# Mutations in a minibinder designed against a HEPN domain-containing protein

The target is a HEPN domain-containing protein.

Target sequence: MRKDKRSEAKSWFTQAHAEFNDALDLEKRCRFYLSLFLYQQAAEKALKAFLFSRGEEELFTHSVKELIDIALSYDKAFEGIKSAKDLDRYYIPTRYPNGLAGNVPSEFFDKPEECEAAQALAKSVIELVERKIR

Starting binder sequence: MERTNAEAIAEIRFLLRTLRELIRSGTLDEEDRREVEFYIFALYEALDELERDPGEDAAPYNSLINQARDVAAQYQRLAERR

Predicted complex (target, then binder):
Amino acid sequence: MRKDKRSEAKSWFTQAHAEFNDALDLEKRCRFYLSLFLYQQAAEKALKAFLFSRGEEELFTHSVKELIDIALSYDKAFEGIKSAKDLDRYYIPTRYPNGLAGNVPSEFFDKPEECEAAQALAKSVIELVERKIR
Amino acid sequence: MERTNAEAIAEIRFLLRTLRELIRSGTLDEEDRREVEFYIFALYEALDELERDPGEDAAPYNSLINQARDVAAQYQRLAERR
Repeated sequence: MRKDKRSEAKSWFTQAHAEFNDALDLEKRCRFYLSLFLYQQAAEKALKAFLFSRGEEELFTHSVKELIDIALSYDKAFEGIKSAKDLDRYYIPTRYPNGLAGNVPSEFFDKPEECEAAQALAKSVIELVERKIR
Repeated sequence: MERTNAEAIAEIRFLLRTLRELIRSGTLDEEDRREVEFYIFALYEALDELERDPGEDAAPYNSLINQARDVAAQYQRLAERR
């Protein structure tokens, strides 16, 4: 049995929770750009935690969509959180400092409504994974 | 472990120097370069906010700083292999 796989899953999930809590704090401080980044990171790490718990060995992608697609091959419950793929725009735009149309990138993420939506998406991923890895 | 504001700023500056040197070295493939560039921009955003408000608690930036440190260490090892 690969004991490190359960231990690794636990470690990734702990990081996901830490990132989610930091995102919540930054959102309260109106640091929406960084908060959105951490919501995407939290969802990504939670999904990786689930996949490592199911025996995946290497996960190179940062895409929540790709990770959900893999998770669906193990558990159809992940169908209910497919909308979390929308978090991927907070990974791609921030890797690309002038890739967004219009003003500076921080102004694209200066909307509390976007942050509230991202929070809900990341929370739904974390809660589902928590139920599945115990 | 919680960082003071001054400790966070110092670590961010060190990481920015390290990550920018990785970009300049030309040793990263396209995907790895984009990941490093992401952290560079995120760290500059954090630095700007922490310097603007010296009373701001640095604790919510710990996840970003820890991730950036891990990424820097990973890619420094790759760059040194070449």

All structures and binding changes described here are computed predictions, not laboratory measurements.

## Round 1: Q67F

Binder Gln67, in helix 3, hydrogen-bonds to target Glu19 and rests against Gln41. In the Q67F variant, predicted recognition of the target is poorer than in the starting design, which remains the template for further mutation. The variant cannot be placed reliably. A phenyl ring offers Glu19 no hydrogen bond, which may explain the loss.

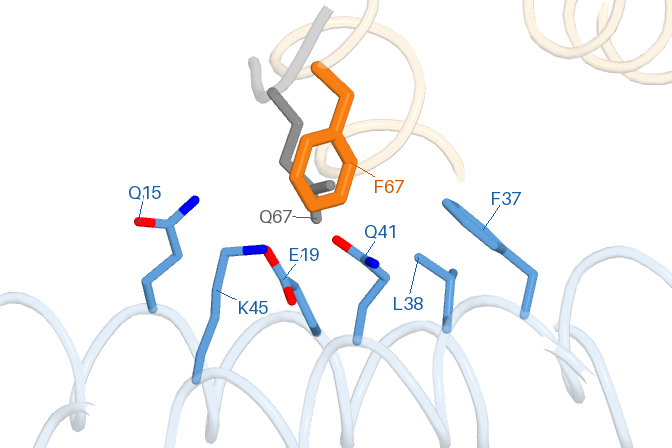
Q67F near target Glu19 and Gln41, with the old side chain gray, the new one orange and target residues blue. Only one of the repeated predictions is pictured each time, with dashes for its possible hydrogen bonds; a bond that most other predictions lack is treated as absent in the text.

## Round 2: E45M

Binder Glu45, in helix 2, lies against target Leu34. E45M amounts to a predicted downgrade to binding and is dropped. Methionine contacts target Tyr33 and Phe109 instead, and these hydrophobic contacts apparently do not compensate for losing the acid and its original fit.

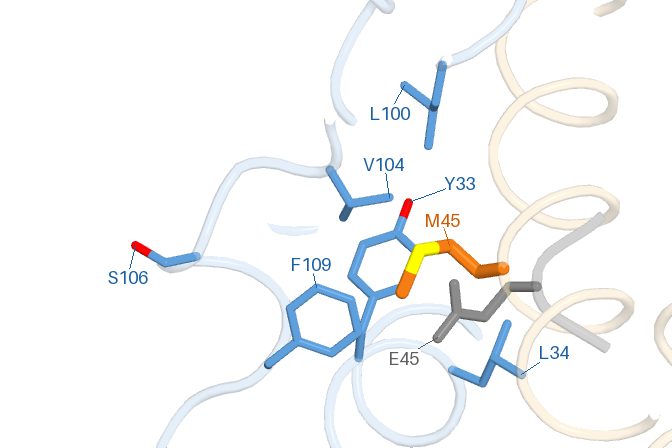
E45M with target Tyr33, Leu34 and Phe109.

## Round 3: Y39G

Binder Tyr39, in helix 2, contacts target Phe37. In the presence of Y39G, modelled binding appears diminished, and the template stands. The pose becomes uncertain. Glycine removes the aromatic contact and tends to loosen helices, and either effect could contribute.

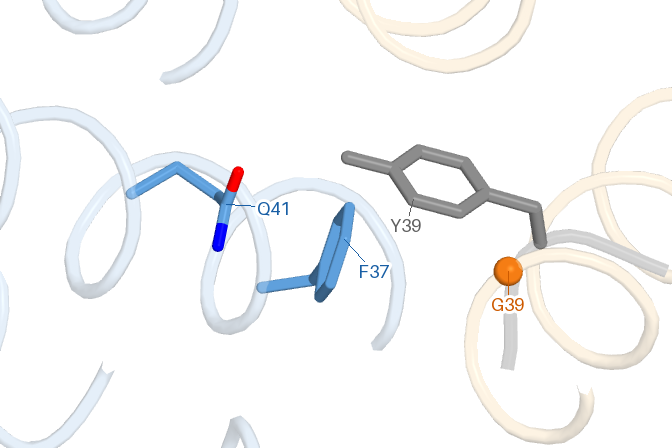
Y39G with target Phe37 and Gln41.

## Round 4: S63L

Binder Ser63, in helix 3, sits against target Glu19 and Asp22, forming side-chain and backbone hydrogen bonds to Asp22. With S63L, predicted recognition is far poorer than in the template, so serine stays. No dependable pose emerges. Leucine probably crowds this acidic site while lacking the hydroxyl that suits it.

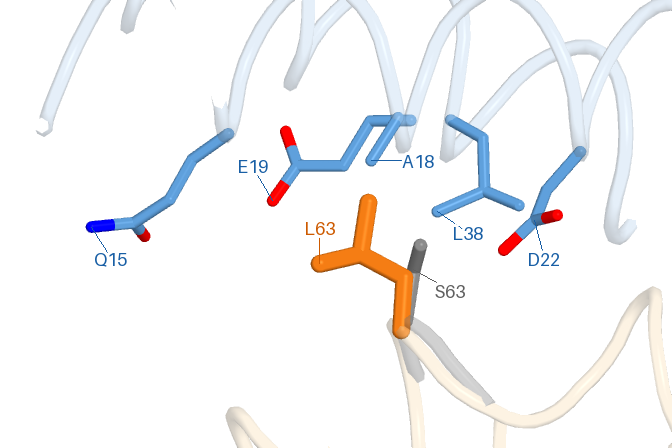
S63L, overlaid on the earlier pose, with target Glu19, Asp22 and Leu38.

## Round 5: E35D

Binder Glu35, in helix 2, only grazes target Tyr91. E35D is a computed downgrade to binding and is not kept. The shorter aspartate gains a hydrogen bond to Tyr91, so the contacts do not explain the decline.

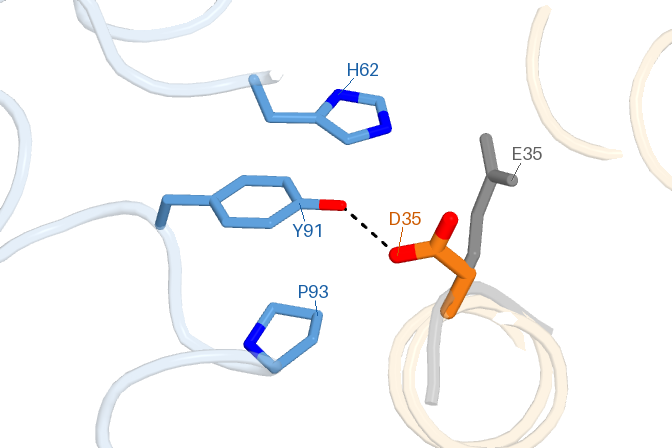
E35D with target His62, Tyr91 and Pro93.

## Round 6: A59D

Binder Ala59, in helix 3, makes marginal contact with target Asp22. With A59D present, predicted binding appears diminished, and alanine is retained. The contact remains marginal, but an added negative charge near Asp22 may be repulsive.

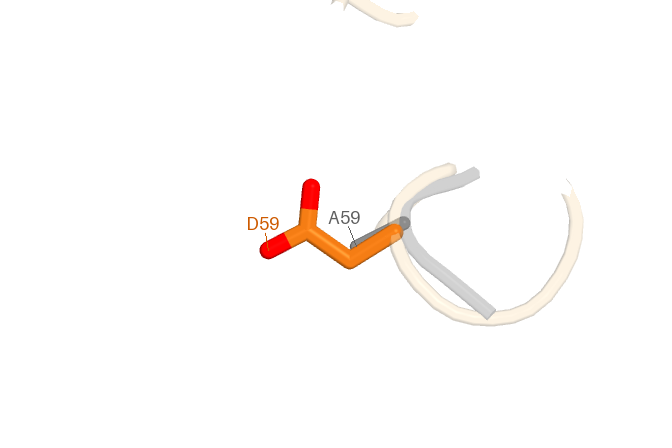
A59D, with no target residue close enough to be drawn.

## Round 7: F38L

Binder Phe38, in helix 2, lies against target Phe37. In the F38L variant, modelled recognition is much poorer than in the template, which is unchanged. The binder's placement is now unreliable. Leucine is also hydrophobic, so the broad, flat shape of the phenyl ring probably matters.

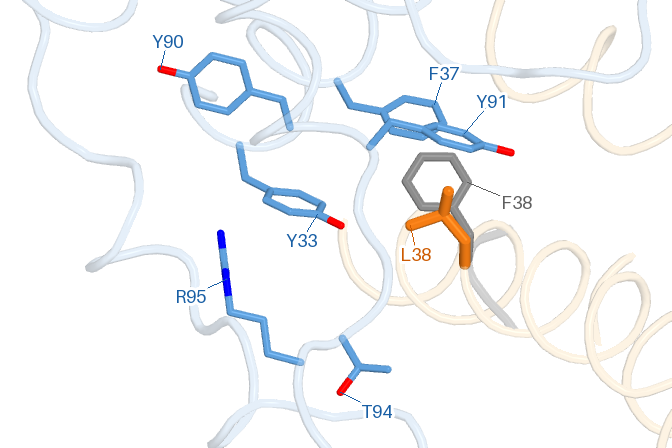
F38L with target Tyr33, Phe37 and Tyr91.

## Round 8: E45A

E45A truncates binder Glu45, the neighbor of target Leu34. It counts as a predicted downgrade and is discarded. Alanine touches only target Tyr33. Both a long and a short nonpolar replacement lose ground, suggesting that glutamate's charge or its reach toward Leu34 is useful.

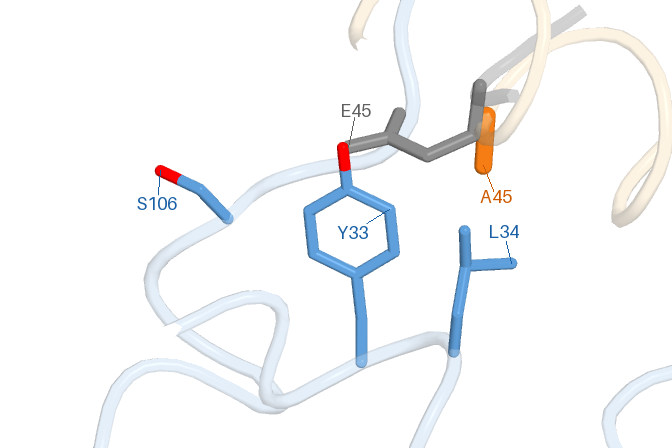
E45A with target Tyr33 and Leu34.

## Round 9: Y61H

Binder Tyr61, in helix 3, covers target Leu26 and Leu34. In the presence of Y61H, computed binding appears greatly diminished, and tyrosine stays. The variant has no trustworthy pose. Histidine is smaller and more polar, and is probably a poor cover for the two leucines.

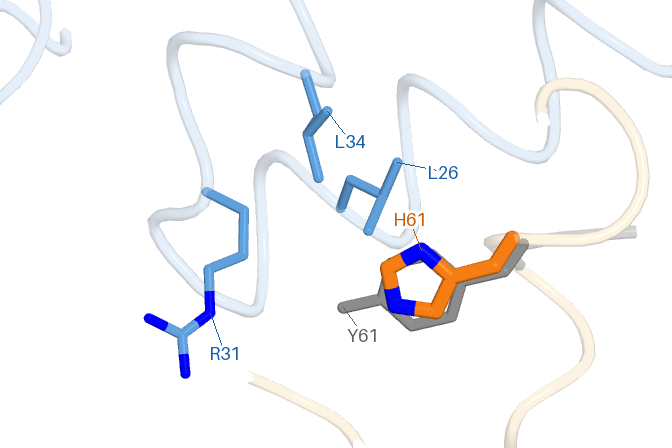
Y61H with target Leu26, Arg31 and Leu34.

## Round 10: L64I

Binder Leu64, in helix 3, just brushes target Leu34. In the L64I variant, predicted recognition is greatly improved, and this design becomes the template. Isoleucine nestles against target Phe37 and Leu38. Elsewhere, binder Glu45 gains a salt bridge to target Arg31, and binder Ser63 reaches Leu38. Since leucine and isoleucine are isomers, the gain likely comes from shape: branching nearer the backbone seems to fit this hydrophobic patch more closely.

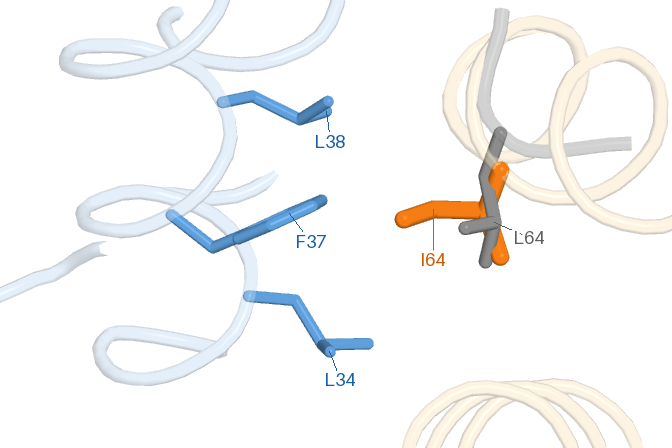
L64I with target Leu34, Phe37 and Leu38.

## Round 11: Y61A and S63D

In the current template, binder Tyr61 contacts target Leu26, while binder Ser63 hydrogen-bonds to Asp22 and touches Leu38. Together, Y61A and S63D are a large predicted downgrade, and neither is kept. The complex cannot be modelled with confidence. Alanine would uncover Leu26 and aspartate would face the like charge of Asp22, but their contributions cannot be separated.

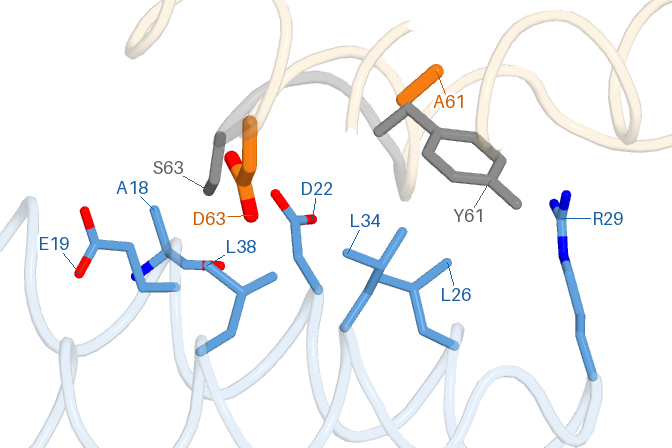
Y61A and S63D, overlaid on the earlier pose, with target Asp22, Leu26 and Leu38.

## Round 12: F41D and D57E

Binder Phe41, in helix 2, touches target Tyr33 and Pro105, and binder Asp57, in a loop, makes a backbone hydrogen bond to Arg29. With F41D and D57E present, modelled binding appears enhanced, and both enter the template. Asp41 has no persistent target contact, while Glu57 keeps the backbone bond. The contacts do not account for the gain, and neither mutation can be credited alone.

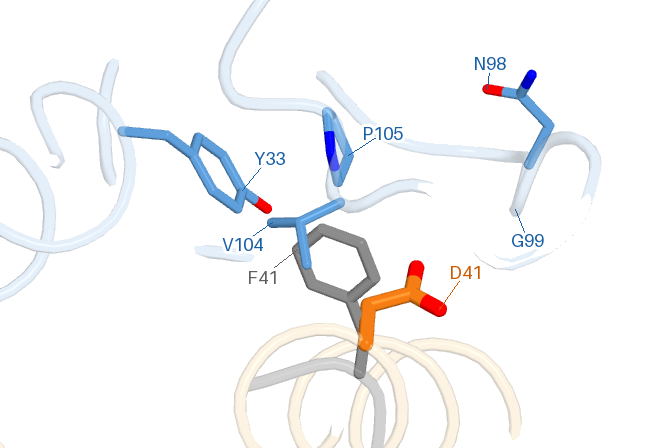
F41D with target Tyr33, Val104 and Pro105.

## Round 13: E49D

Binder Glu49, in helix 2, forms salt bridges with target Arg29 and Arg31. In the E49D variant, predicted recognition about equals that of the template, which keeps glutamate. Aspartate preserves both bridges, and binder Asp48 gains one to Arg31. The flexible arginines can probably accommodate an acid of either length.

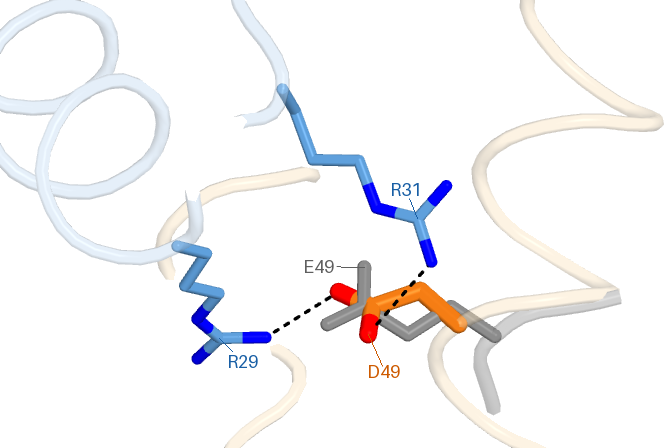
E49D with target Arg29 and Arg31.

## Round 14: E35W and Q67N

Binder Glu35 now rests against target Ile92, and binder Gln67 hydrogen-bonds to Glu19 and Gln41. E35W with Q67N is a large computed downgrade, and the pair is dropped. Tryptophan contacts target Gln41, His62 and Tyr91, while asparagine bonds only to Glu19. The pose shifts: binder Phe38 trades target Tyr33 and Ile92 for Tyr90 and Tyr91, and the salt bridge from binder Glu45 to Arg31 breaks. The new contacts seem to come at the expense of better ones.

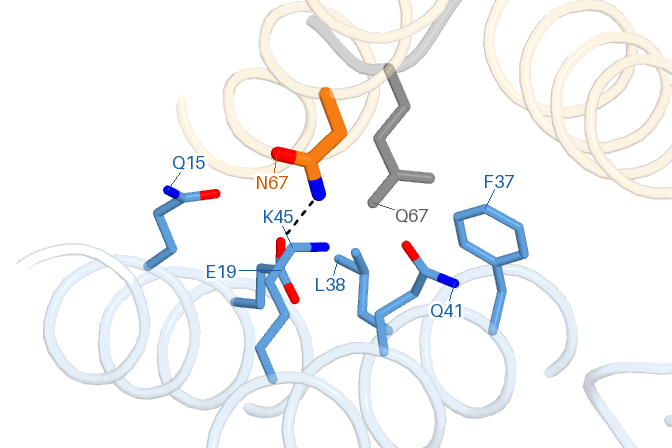
Q67N with target Glu19, Leu38 and Gln41.

## Round 15: E35W and F38Y

Binder Glu35 touches target Ile92, and binder Phe38 sits among Tyr33, Phe37 and Ile92. In the presence of E35W and F38Y, predicted binding appears sharply diminished, so the template stands. Tryptophan again meets target Gln41, His62 and Tyr91. The new tyrosine keeps Phe37 and hydrogen-bonds to the backbone of target Tyr90, but leaves Tyr33 and Ile92. The pose moves, costing the binder links to Arg29, Arg31 and Gln41, perhaps because the two larger side chains cannot fit the original arrangement.

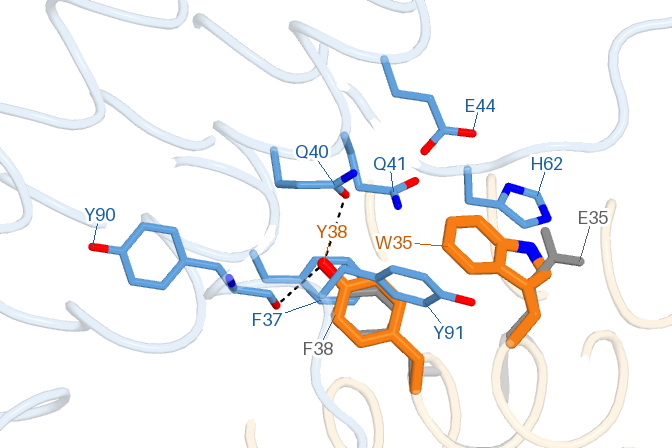
E35W and F38Y, with the old binder overlaid on the new pose, near target Phe37, His62, Tyr90 and Tyr91.

## Round 16: F38Y and E57D

F38Y adds a hydroxyl to the binder ring lying among target Tyr33, Phe37 and Ile92, while E57D reverts the loop residue whose backbone bonds to Arg29. In this variant, modelled recognition is poorer than in the template, and neither mutation is kept. The tyrosine contacts target Phe37 and Tyr91 and hydrogen-bonds to Gln40 and Gln41, and Asp57 adds a salt bridge to Arg29. However, the pose shifts, and binder Glu45 and Glu49 each lose a salt bridge. The hydroxyl may draw the ring toward polar partners, although F38Y is not tested alone.

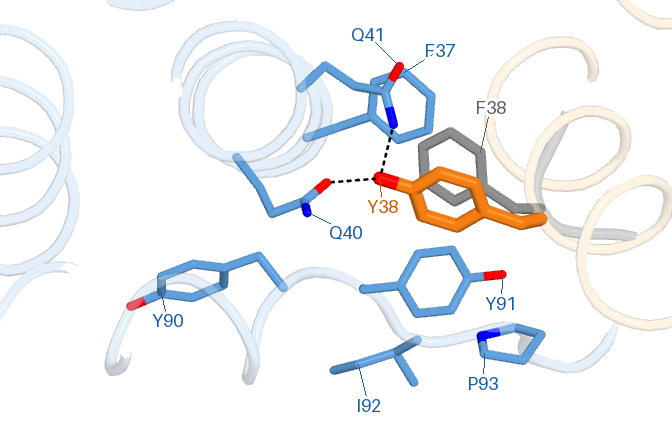
F38Y, with the old binder overlaid on the new pose, near target Phe37, Gln40, Gln41 and Tyr91.

## Round 17: E35W

E35W alone replaces the binder glutamate beside target Ile92. It is a predicted downgrade and is set aside. Tryptophan exchanges Ile92 for target Phe37, Tyr91 and Pro93. Aspartate also fared worse here, so glutamate's particular length and flexibility may suit the site. The milder loss than in rounds 14 and 15 suggests that the accompanying mutations added to those declines.

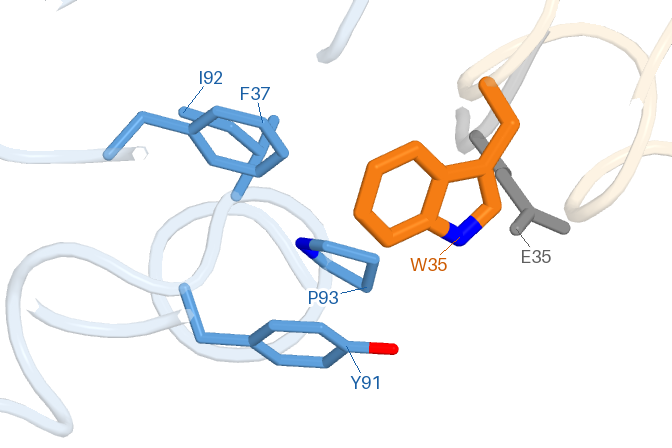
E35W with target Phe37, Tyr91, Ile92 and Pro93.

## Round 18: E37Q and Q67N

Binder Glu37, in helix 2, has no lasting target contact, whereas binder Gln67 bonds to Glu19 and Gln41. With E37Q and Q67N present, computed binding appears diminished, and both are discarded. Gln37 still makes no stable contact, and Asn67 keeps both bonds. Binder Glu35 gains target His62, but binder Phe38 leaves Tyr33 and Ile92 for Tyr91, and Glu45 loses its bridge to Arg31. The shorter asparagine may hold its partners only by displacing other contacts, though an effect of E37Q cannot be excluded.

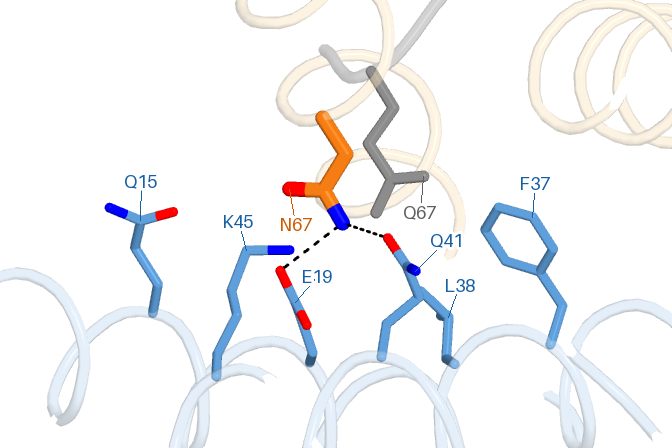
Q67N with target Glu19, Gln41 and Lys45.

## Round 19: E56I

Binder Glu56, in the loop before helix 3, lies against target Arg29 and forms a salt bridge with it. In the E56I variant, predicted recognition is improved over the template, and the mutation is kept. Isoleucine gives up the bridge but retains the contact. It may suit the aliphatic stem of Arg29, whose charge already has a partner in binder Glu49.

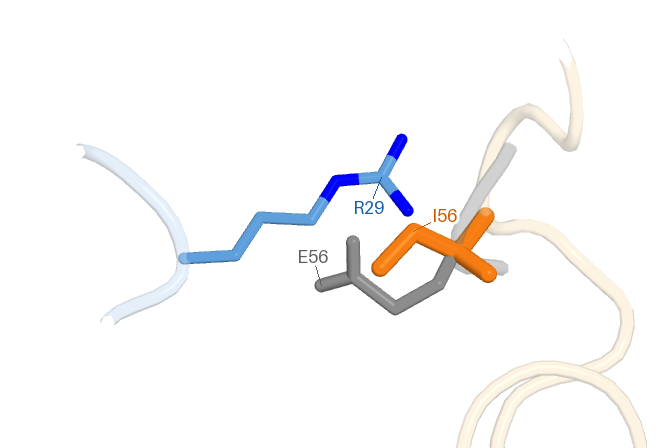
E56I with target Arg29.

## The resulting design

The best design carries F41D, E56I, D57E and L64I. Its interface is modelled with confidence, and its predicted binding is far better than that of the starting design.

Final binder sequence: MERTNAEAIAEIRFLLRTLRELIRSGTLDEEDRREVEFYIDALYEALDELERDPGIEAAPYNSIINQARDVAAQYQRLAERR

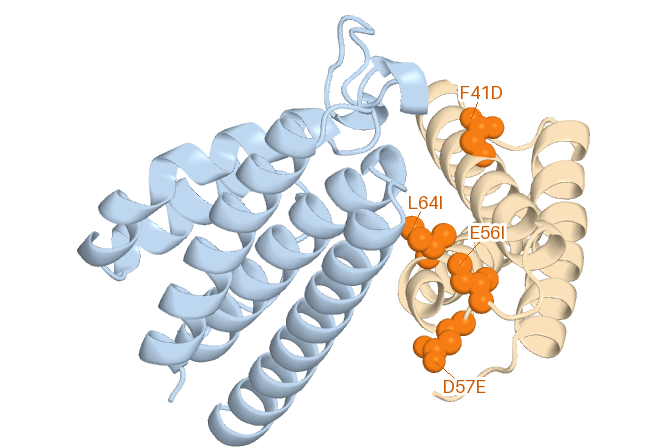
The final complex, with the target pale blue, the binder pale orange and side chains that differ from the start as orange spheres.

## What the target asks of a binder

The predictions favor closely fitted nonpolar side chains over the target's hydrophobic surface. These are phenylalanine at binder position 38 for Tyr33, Phe37 and Ile92, tyrosine at 61 for Leu26 and Leu34, and isoleucine at 64 for Phe37 and Leu38. Tyrosine is also preferred to glycine at 39.

Around this core, they favor serine at binder position 63 for target Asp22 and glutamine at 67 for Glu19 and Gln41. Target Arg29 and Arg31 are well served by glutamate at 45 and either acid at 49, with isoleucine at 56 and the backbone at 57 also engaging Arg29.

The predictions disfavor shrinking the binder's aromatic residues at 38, 39 and 61, placing bulky hydrophobic groups at 63 or 67, adding acids near target Asp22, and replacing binder Glu35 with aspartate or tryptophan. New contacts generally bring no predicted benefit when they displace binder Phe38 or break the salt bridge from Glu45 to target Arg31.